# A Minibinder for DNA Polymerase Epsilon Subunit 3

Our target is DNA polymerase epsilon subunit 3: MAEKPEDLNLPTSVVTKIIKESLPSHVKVSKEANVAIAKAASVFVLYATSCSNNAAMKANRKTIHGNDVISAMGDMEFDKFVRPLENSLENWKKSQQKKKDTAAAKKKADSERKK

Our starting binder is: SFQELVEEAARELQPQYEDLVRGYMGGDDSPEAREEADETASRIVNATIRFVRMLARAAAGAPPPN

The predicted pose of the binder on its target:
């Protein structure tokens, strides 16, 4: 199990970017609030992962599946996040497919140019 | 844009979250376990981003949503 929230702290650059994208450009968040948000997010991650594991165990699995995360959101009373998370994952999958197509094209072009 | 933020966050958070998820699975390195940990970690990353957004708005003293 994760031993400490500090051991799972989110990278500062990521936390700062999310905060800035969440707020109007003229609004500032103190350093103390930034730190508190990062720590709360680490606790959230540990809790969500633990709840996901519980969902897997109820299904007699040791492997945590992506749908267990959705079940965990319901157990944590974060139901309002379920639909947006499903939509975001769909968009992420489309983006990953485009990356694969671009990488394949680059690899093919590199192979042809190397000759 | 928010989609670009999600993609960047996934690159930075994904390895750490995959390690956490695999820890619950006993460190299984099979191709199937790695694929499932990747999927699970990705969903947790998206949930984390939305959670941080919610906290940031609350911390900024934003007007009540009503």
């Amino acid at each position: 199990m994760a031993e400490k929230p500090e051991d799972l702290n989110l990278p500062t650059s990521v936390v700062t970017k999310i905060i800035k994208e969440s707020l109007p450009s003229h609004v500032k968040v103190s350093k103390e609030a930034n730190v508190a948000i990062a720590k709360a997010a680490s606790v959230f991650v540990l809790y969500a992962t633990s709840c996901s594991n519980n969902a897997a165990m109820k299904a007699n699995r040791k492997t945590i599946h992506g749908n267990d995360v959705i079940s965990a959101m319901g157990d944590m009373e974060f139901d309002k996040f379920v639909r947006p998370l499903e939509n975001s994952l769909e968009n992420w999958k489309k983006s990953q497919q485009k990356k694969k197509d671009t990488a394949a094209a680059k690899k093919k072009a590199d192979s042809e140019r190397k000759k | 844009s928010f989609q670009e933020l999600v993609e960047e966050a996934a690159r930075e958070l994904q390895p750490q979250y995959e390690d956490l998820v695999r820890g619950y699975m006993g460190g299984d390195d099979s191709p199937e376990a790695r694929e499932e940990a990747d999927e699970t970690a990705s969903r947790i990353v998206n949930a984390t981003i939305r959670f941080v957004r919610m906290l940031a708005r609350a911390a900024a003293g934003a007007p009540p949503p009503n």

Every structure here is predicted, and every binding outcome is inferred from those models rather than measured.

## The binder's tail and second helix

Consider first A62L, in the binder's tail loop, where alanine has no steady partner on the target. Predicted affinity rises. Leu62 rests against target Pro24, probably adding a hydrophobic contact beyond alanine's reach. This becomes our parent sequence, the best design so far, on which we build and against which we compare.

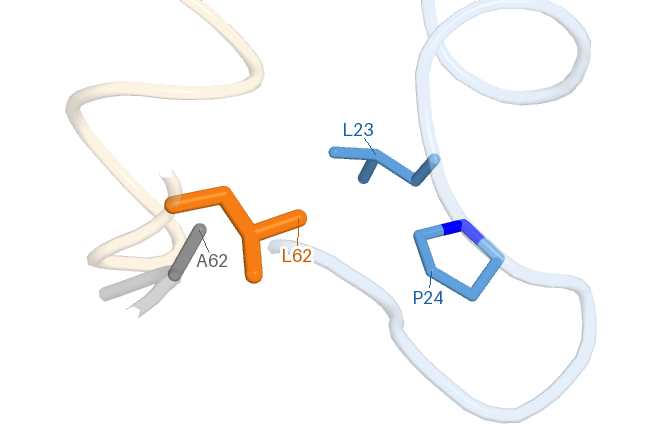
A62L beside target Leu23 and Pro24, with the old side chain gray, the new one orange and target residues blue. The close-ups each come from a single predicted structure, whose polar contacts are dashed; the description keeps to bonds found in a majority of the models.

Next, R43V replaces a second-helix arginine that touches target Gly66, Val69 and Leu89 and hydrogen bonds to the Gly66 backbone. The modelled interface is better, so we keep it. Val43 gives up the hydrogen bond but retains those neighbors and adds target Leu85. A compact nonpolar group seems to suit this greasy patch.

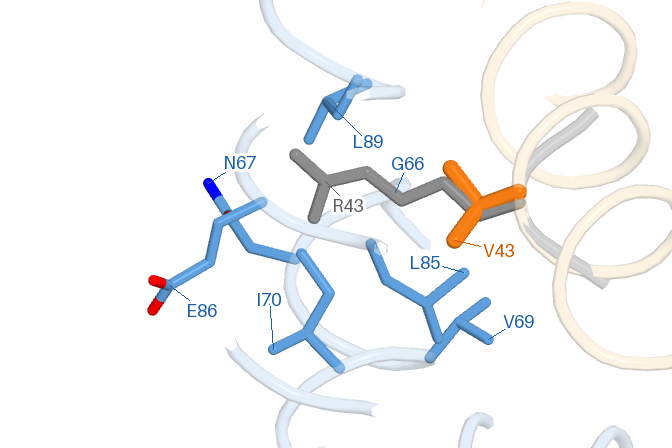
R43V among target Gly66, Val69, Leu85 and Leu89.

One turn earlier, E39P replaces a glutamate that hydrogen bonds to the target's Gly66 backbone and lies against Leu89 and Trp92. This is a predicted loss for binding. Pro39 keeps only Trp92, and binder Val43 loses Gly66. Lost contacts may be responsible, as may proline's tendency to distort helices.

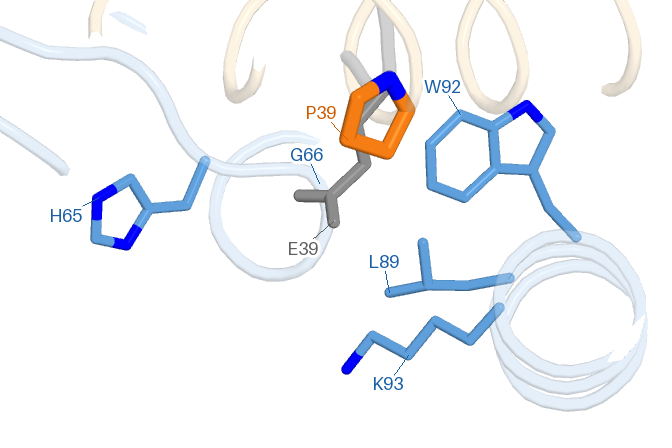
E39P near target Gly66, Leu89 and Trp92.

At the helix's end, A60Q lengthens an alanine that grazes target Leu23, Val27 and Val29. It appears inconsequential for predicted binding. Gln60 settles against Leu23 and Val27, but the added contact brings no evident benefit, and alanine stays.

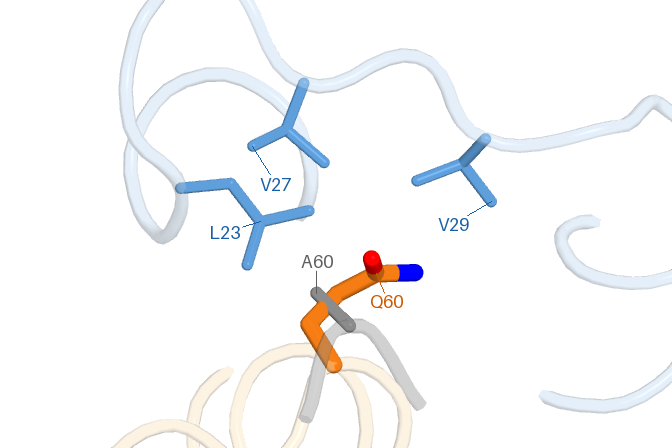
A60Q beside target Leu23, Val27 and Val29.

## The target's Ile64 loop and nearby helices

E36S shortens a second-helix glutamate lying against target Thr63 and His65. This design is expected to grip more firmly, and we carry it forward. Ser36 hydrogen bonds to the target's Ile64 backbone, while binder Glu35 and Asn46 reach target Gln96 and Ser88. The benefit could come from new contacts or simply from removing glutamate.

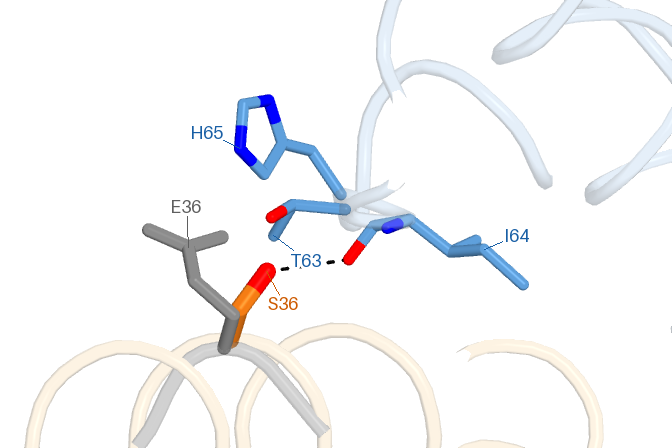
E36S beside target Thr63, Ile64 and His65.

Now take I44L, in the middle of that helix, where isoleucine touches target Val45 and Val69. Predicted binding is essentially unchanged, so the parent sequence stands. Leu44 keeps only Val69, yet these similarly sized hydrophobes seem interchangeable.

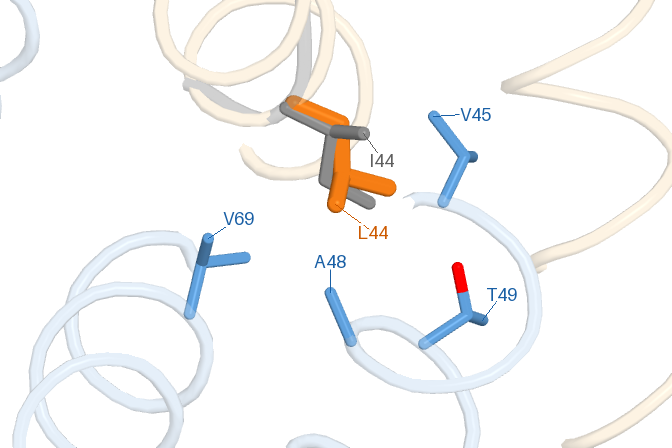
I44L near target Val45 and Val69.

Consider F2K, D38R and I44L together. Binder Phe2, in the first helix, has no steady contact; Asp38 touches target Trp92, and Ile44 touches Val45 and Val69. Computed affinity rises, and all three enter the parent sequence.

Lys2 meets target Glu21 and hydrogen bonds to the Leu23 backbone, Arg38 only brushes Trp92, and Leu44 fits against Ala48, Thr49 and Val69. Binder Glu12 also gains a salt bridge to target Lys17. Since I44L alone was neutral, the other substitutions probably matter, perhaps through lysine's charge near Glu21, but we cannot separate their effects.

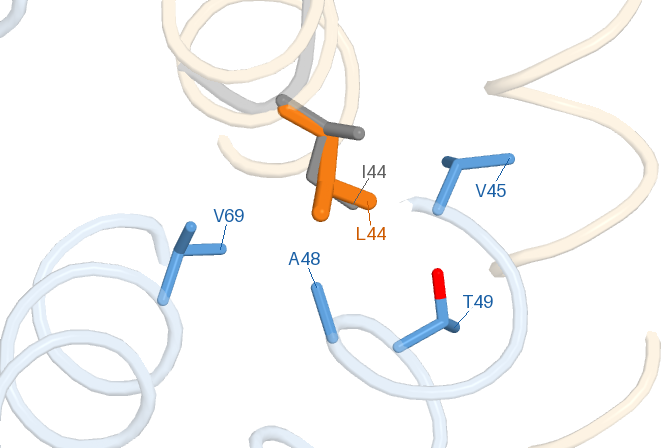
I44L in the combined design, among target Ala48, Thr49 and Val69.

S36A removes the hydroxyl from the serine bonded to the target's Ile64 backbone. The modelled interface is about as good. Ala36 loses the bond and only skims the loop, suggesting that the earlier gain came mostly from removing glutamate. We retain serine.

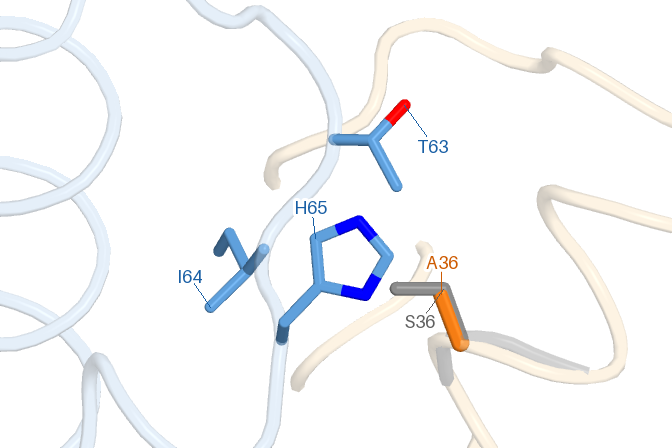
S36A beside target Thr63, Ile64 and His65.

## Contacts along both binder helices

The next design combines V6L, P31E and V52T. Binder Val6 touches target Glu21, Pro31 has no steady partner, and Val52 sits against Ile18 and Ile37. The result is a predicted loss. Leu6 keeps Glu21 and Glu31 stays off the interface, while Thr52 loses Ile37. A hydroxyl among hydrophobic residues is a plausible cause, though the other substitutions could contribute.

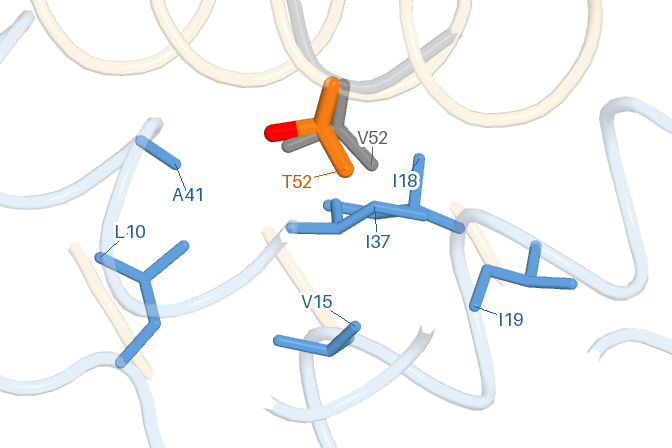
V52T near target Ile18 and Ile37.

Now come Q16I, M25S and S36N. Binder Gln16 touches target Leu8, Met25 lies on Thr63 and Ile64, and Ser36 bonds to the Ile64 backbone. The combination appears inconsequential in the model and is set aside. Ile16 shifts to target Pro11, Ser25 merely grazes Lys62, and Asn36 hydrogen bonds to His65. Gains and losses may cancel.

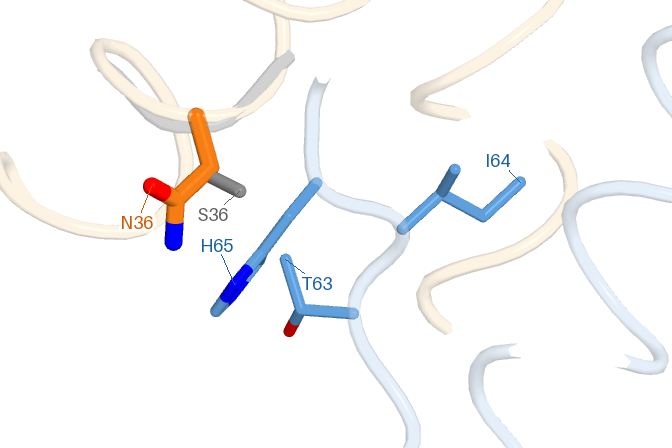
S36N beside target Thr63, Ile64 and His65.

R53S removes a second-helix arginine that forms a salt bridge with target Glu21 and touches Ser22. The predicted grip is about as firm, so arginine stays. Ser53 hydrogen bonds to Ser22, and binder Met54 reaches target Phe81, possibly offsetting the lost charge pair.

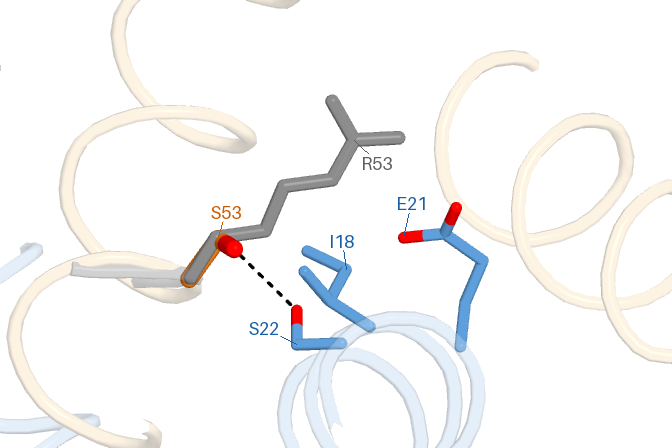
R53S near target Ile18, Glu21 and Ser22.

In the first helix, Y24F alters a ring lying across target Thr49, Ser50, Asn53 and Ile64. Computed binding holds steady, and we keep tyrosine. Phe24 retains all but Ile64, suggesting that the hydroxyl contributes little.

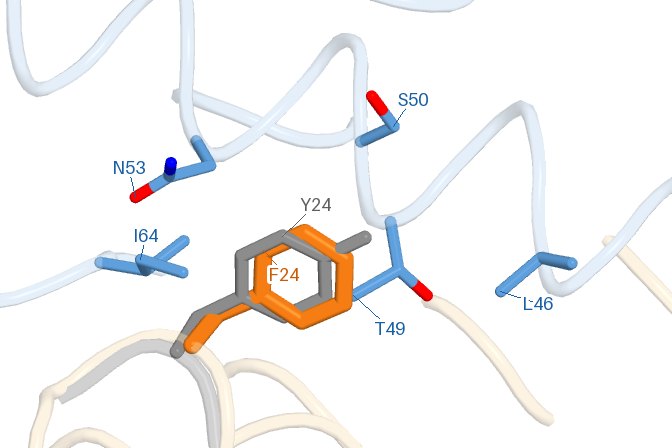
Y24F near target Thr49, Ser50, Asn53 and Ile64.

## Around target Gly66 and Trp92

Consider E35W, E39M and V43F along the second helix. Binder Glu35 brushes target Trp92, Glu39 bonds to the Gly66 backbone, and Val43 nestles among Gly66, Val69, Leu85 and Leu89. Predicted affinity falls sharply.

Trp35 and Met39 both lean on Trp92, but the bond from position 39 disappears and Phe43 loses Leu85. Binder Thr40 also loses its hydrogen bonds to the target backbone at His65 and Gly66. The added bulk may pry the helix from this loop, although no single substitution can take the blame.

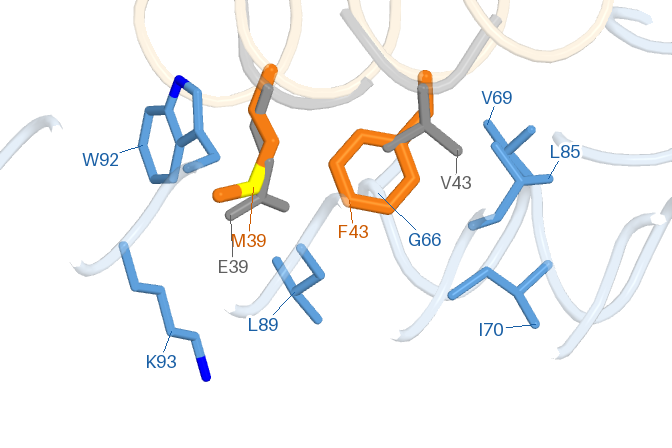
V43F and E39M among target Gly66, Val69, Leu89 and Trp92.

S36V puts a branched hydrophobe where serine bonds to the target's Ile64 backbone. The modelled interface comes out about equal, so serine stays. Val36 rests on target His65. Binder Thr40 loses its bond to His65, while binder Glu39 gains a salt bridge to target Lys93, perhaps an even trade.

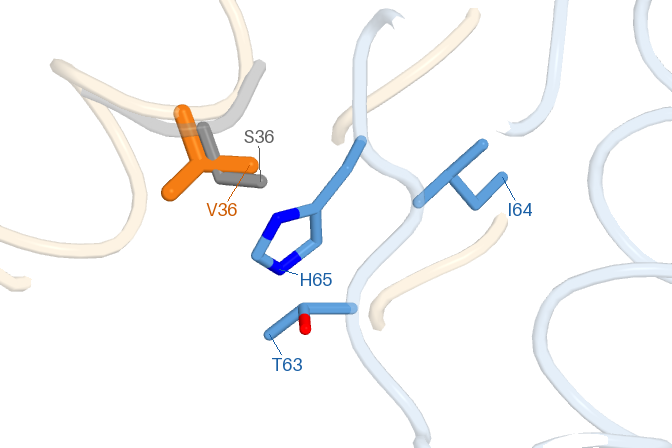
S36V beside target Thr63, Ile64 and His65.

E35V replaces a glutamate that only skims target Trp92, Gln96 and Lys100. It is predicted to be neutral, and we leave it behind. Val35 hardly reaches Trp92, so this position is probably peripheral.

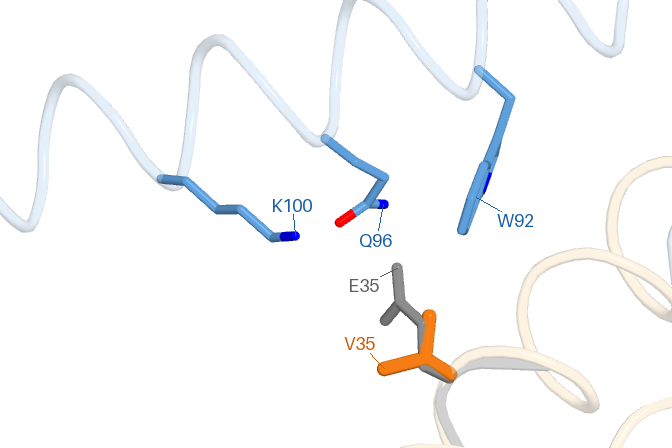
E35V near target Trp92, Gln96 and Lys100.

S36R exchanges the serine bonded to target Ile64 for a long, positive side chain. It appears to make little difference to computed binding, and the parent sequence stands. Arg36 lies against target His65 and hydrogen bonds to it. With such a large residue tolerated, glutamate's drawback was more likely charge than size.

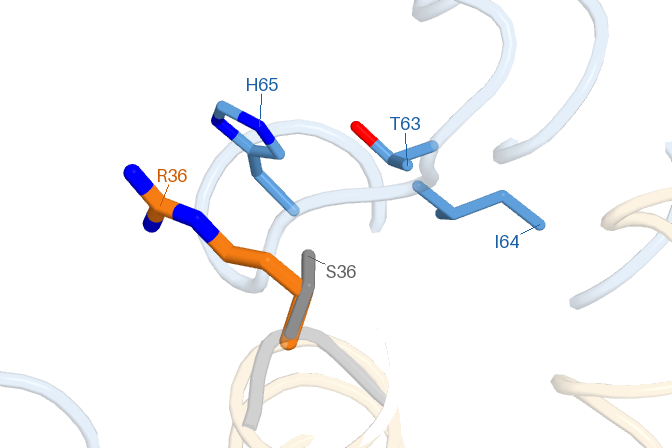
S36R beside target Thr63, Ile64 and His65.

## The hydrophobic face and its rim

Now we combine Y17I, A47V and V52F. Binder Tyr17 touches target Val45, Ala47 meets Phe44 and Leu85, and Val52 meets Ile18 and Ile37. This design is expected to grip less firmly.

Ile17 keeps Val45, Val47 adds target Met73 and Phe81, and Phe52 adds Leu10, Val15, Ile19 and Ala41. However, binder Phe51 loses target Ala40, and binder Ala56 loses Ile19. Overfilling is one possibility, but the contacts alone do not explain the decline.

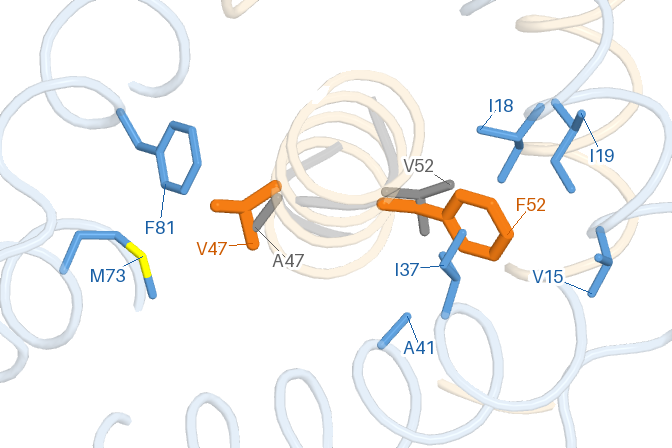
V52F and A47V among target Ile18, Ile37, Met73 and Phe81.

R57N shortens a second-helix arginine that hydrogen bonds to the target's Ser22 backbone. Predicted binding stays about the same, and arginine remains. Asn57 only brushes Ser22 and Leu23, so that bond seems dispensable.

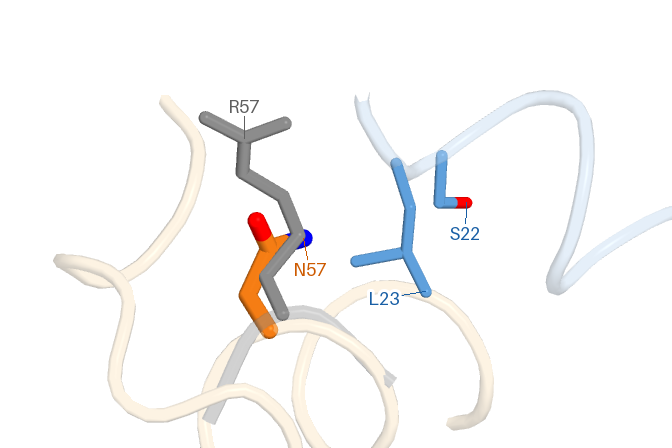
R57N beside target Ser22 and Leu23.

## What this target wants

The best design carries F2K, E36S, D38R, R43V, I44L and A62L, and is predicted to bind far better than the start.

Its sequence is: SKQELVEEAARELQPQYEDLVRGYMGGDDSPEARESARETASVLVNATIRFVRMLARAAAGLPPPN

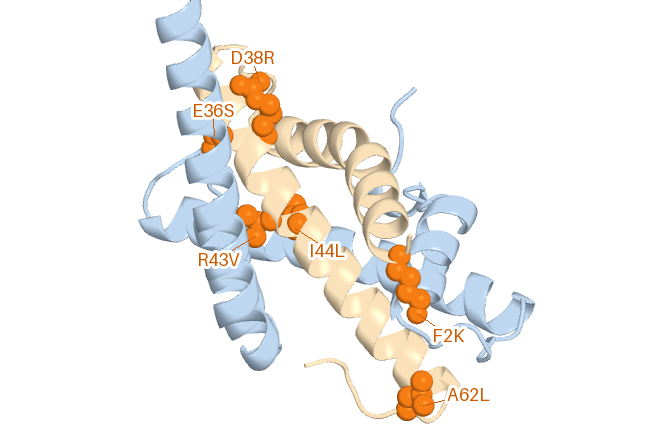
The final complex, with the target pale blue, the binder pale orange and side chains that differ from the start as orange spheres.

The predictions favor a hydrophobic face on the binder's second helix: compact valine at 43, leucine or isoleucine at 44, and Ala47, Phe51 and Val52 alongside. On the first helix, Leu13, Tyr17, Leu20 and an aromatic ring at 24 extend the surface, though much of that packing goes untested. Binder Glu39 and Thr40 supply hydrogen bonds to the target backbone from Ile64 to Gly66.

At the edges, the models favor leucine at 62 and a neutral or positive residue at 36. Lys2 and Arg38 are supported only within their combination, while positions 35, 53, 57 and 60 tolerate the single substitutions tried.

The predictions argue against glutamate at 36, proline at 39 and arginine at 43. More tentatively, because those substitutions came in groups, they discourage extra bulk at 43, 47 and 52, or a polar group at 52. They favor a snug hydrophobic fit that leaves the hydrogen bonds to the target's loop in place.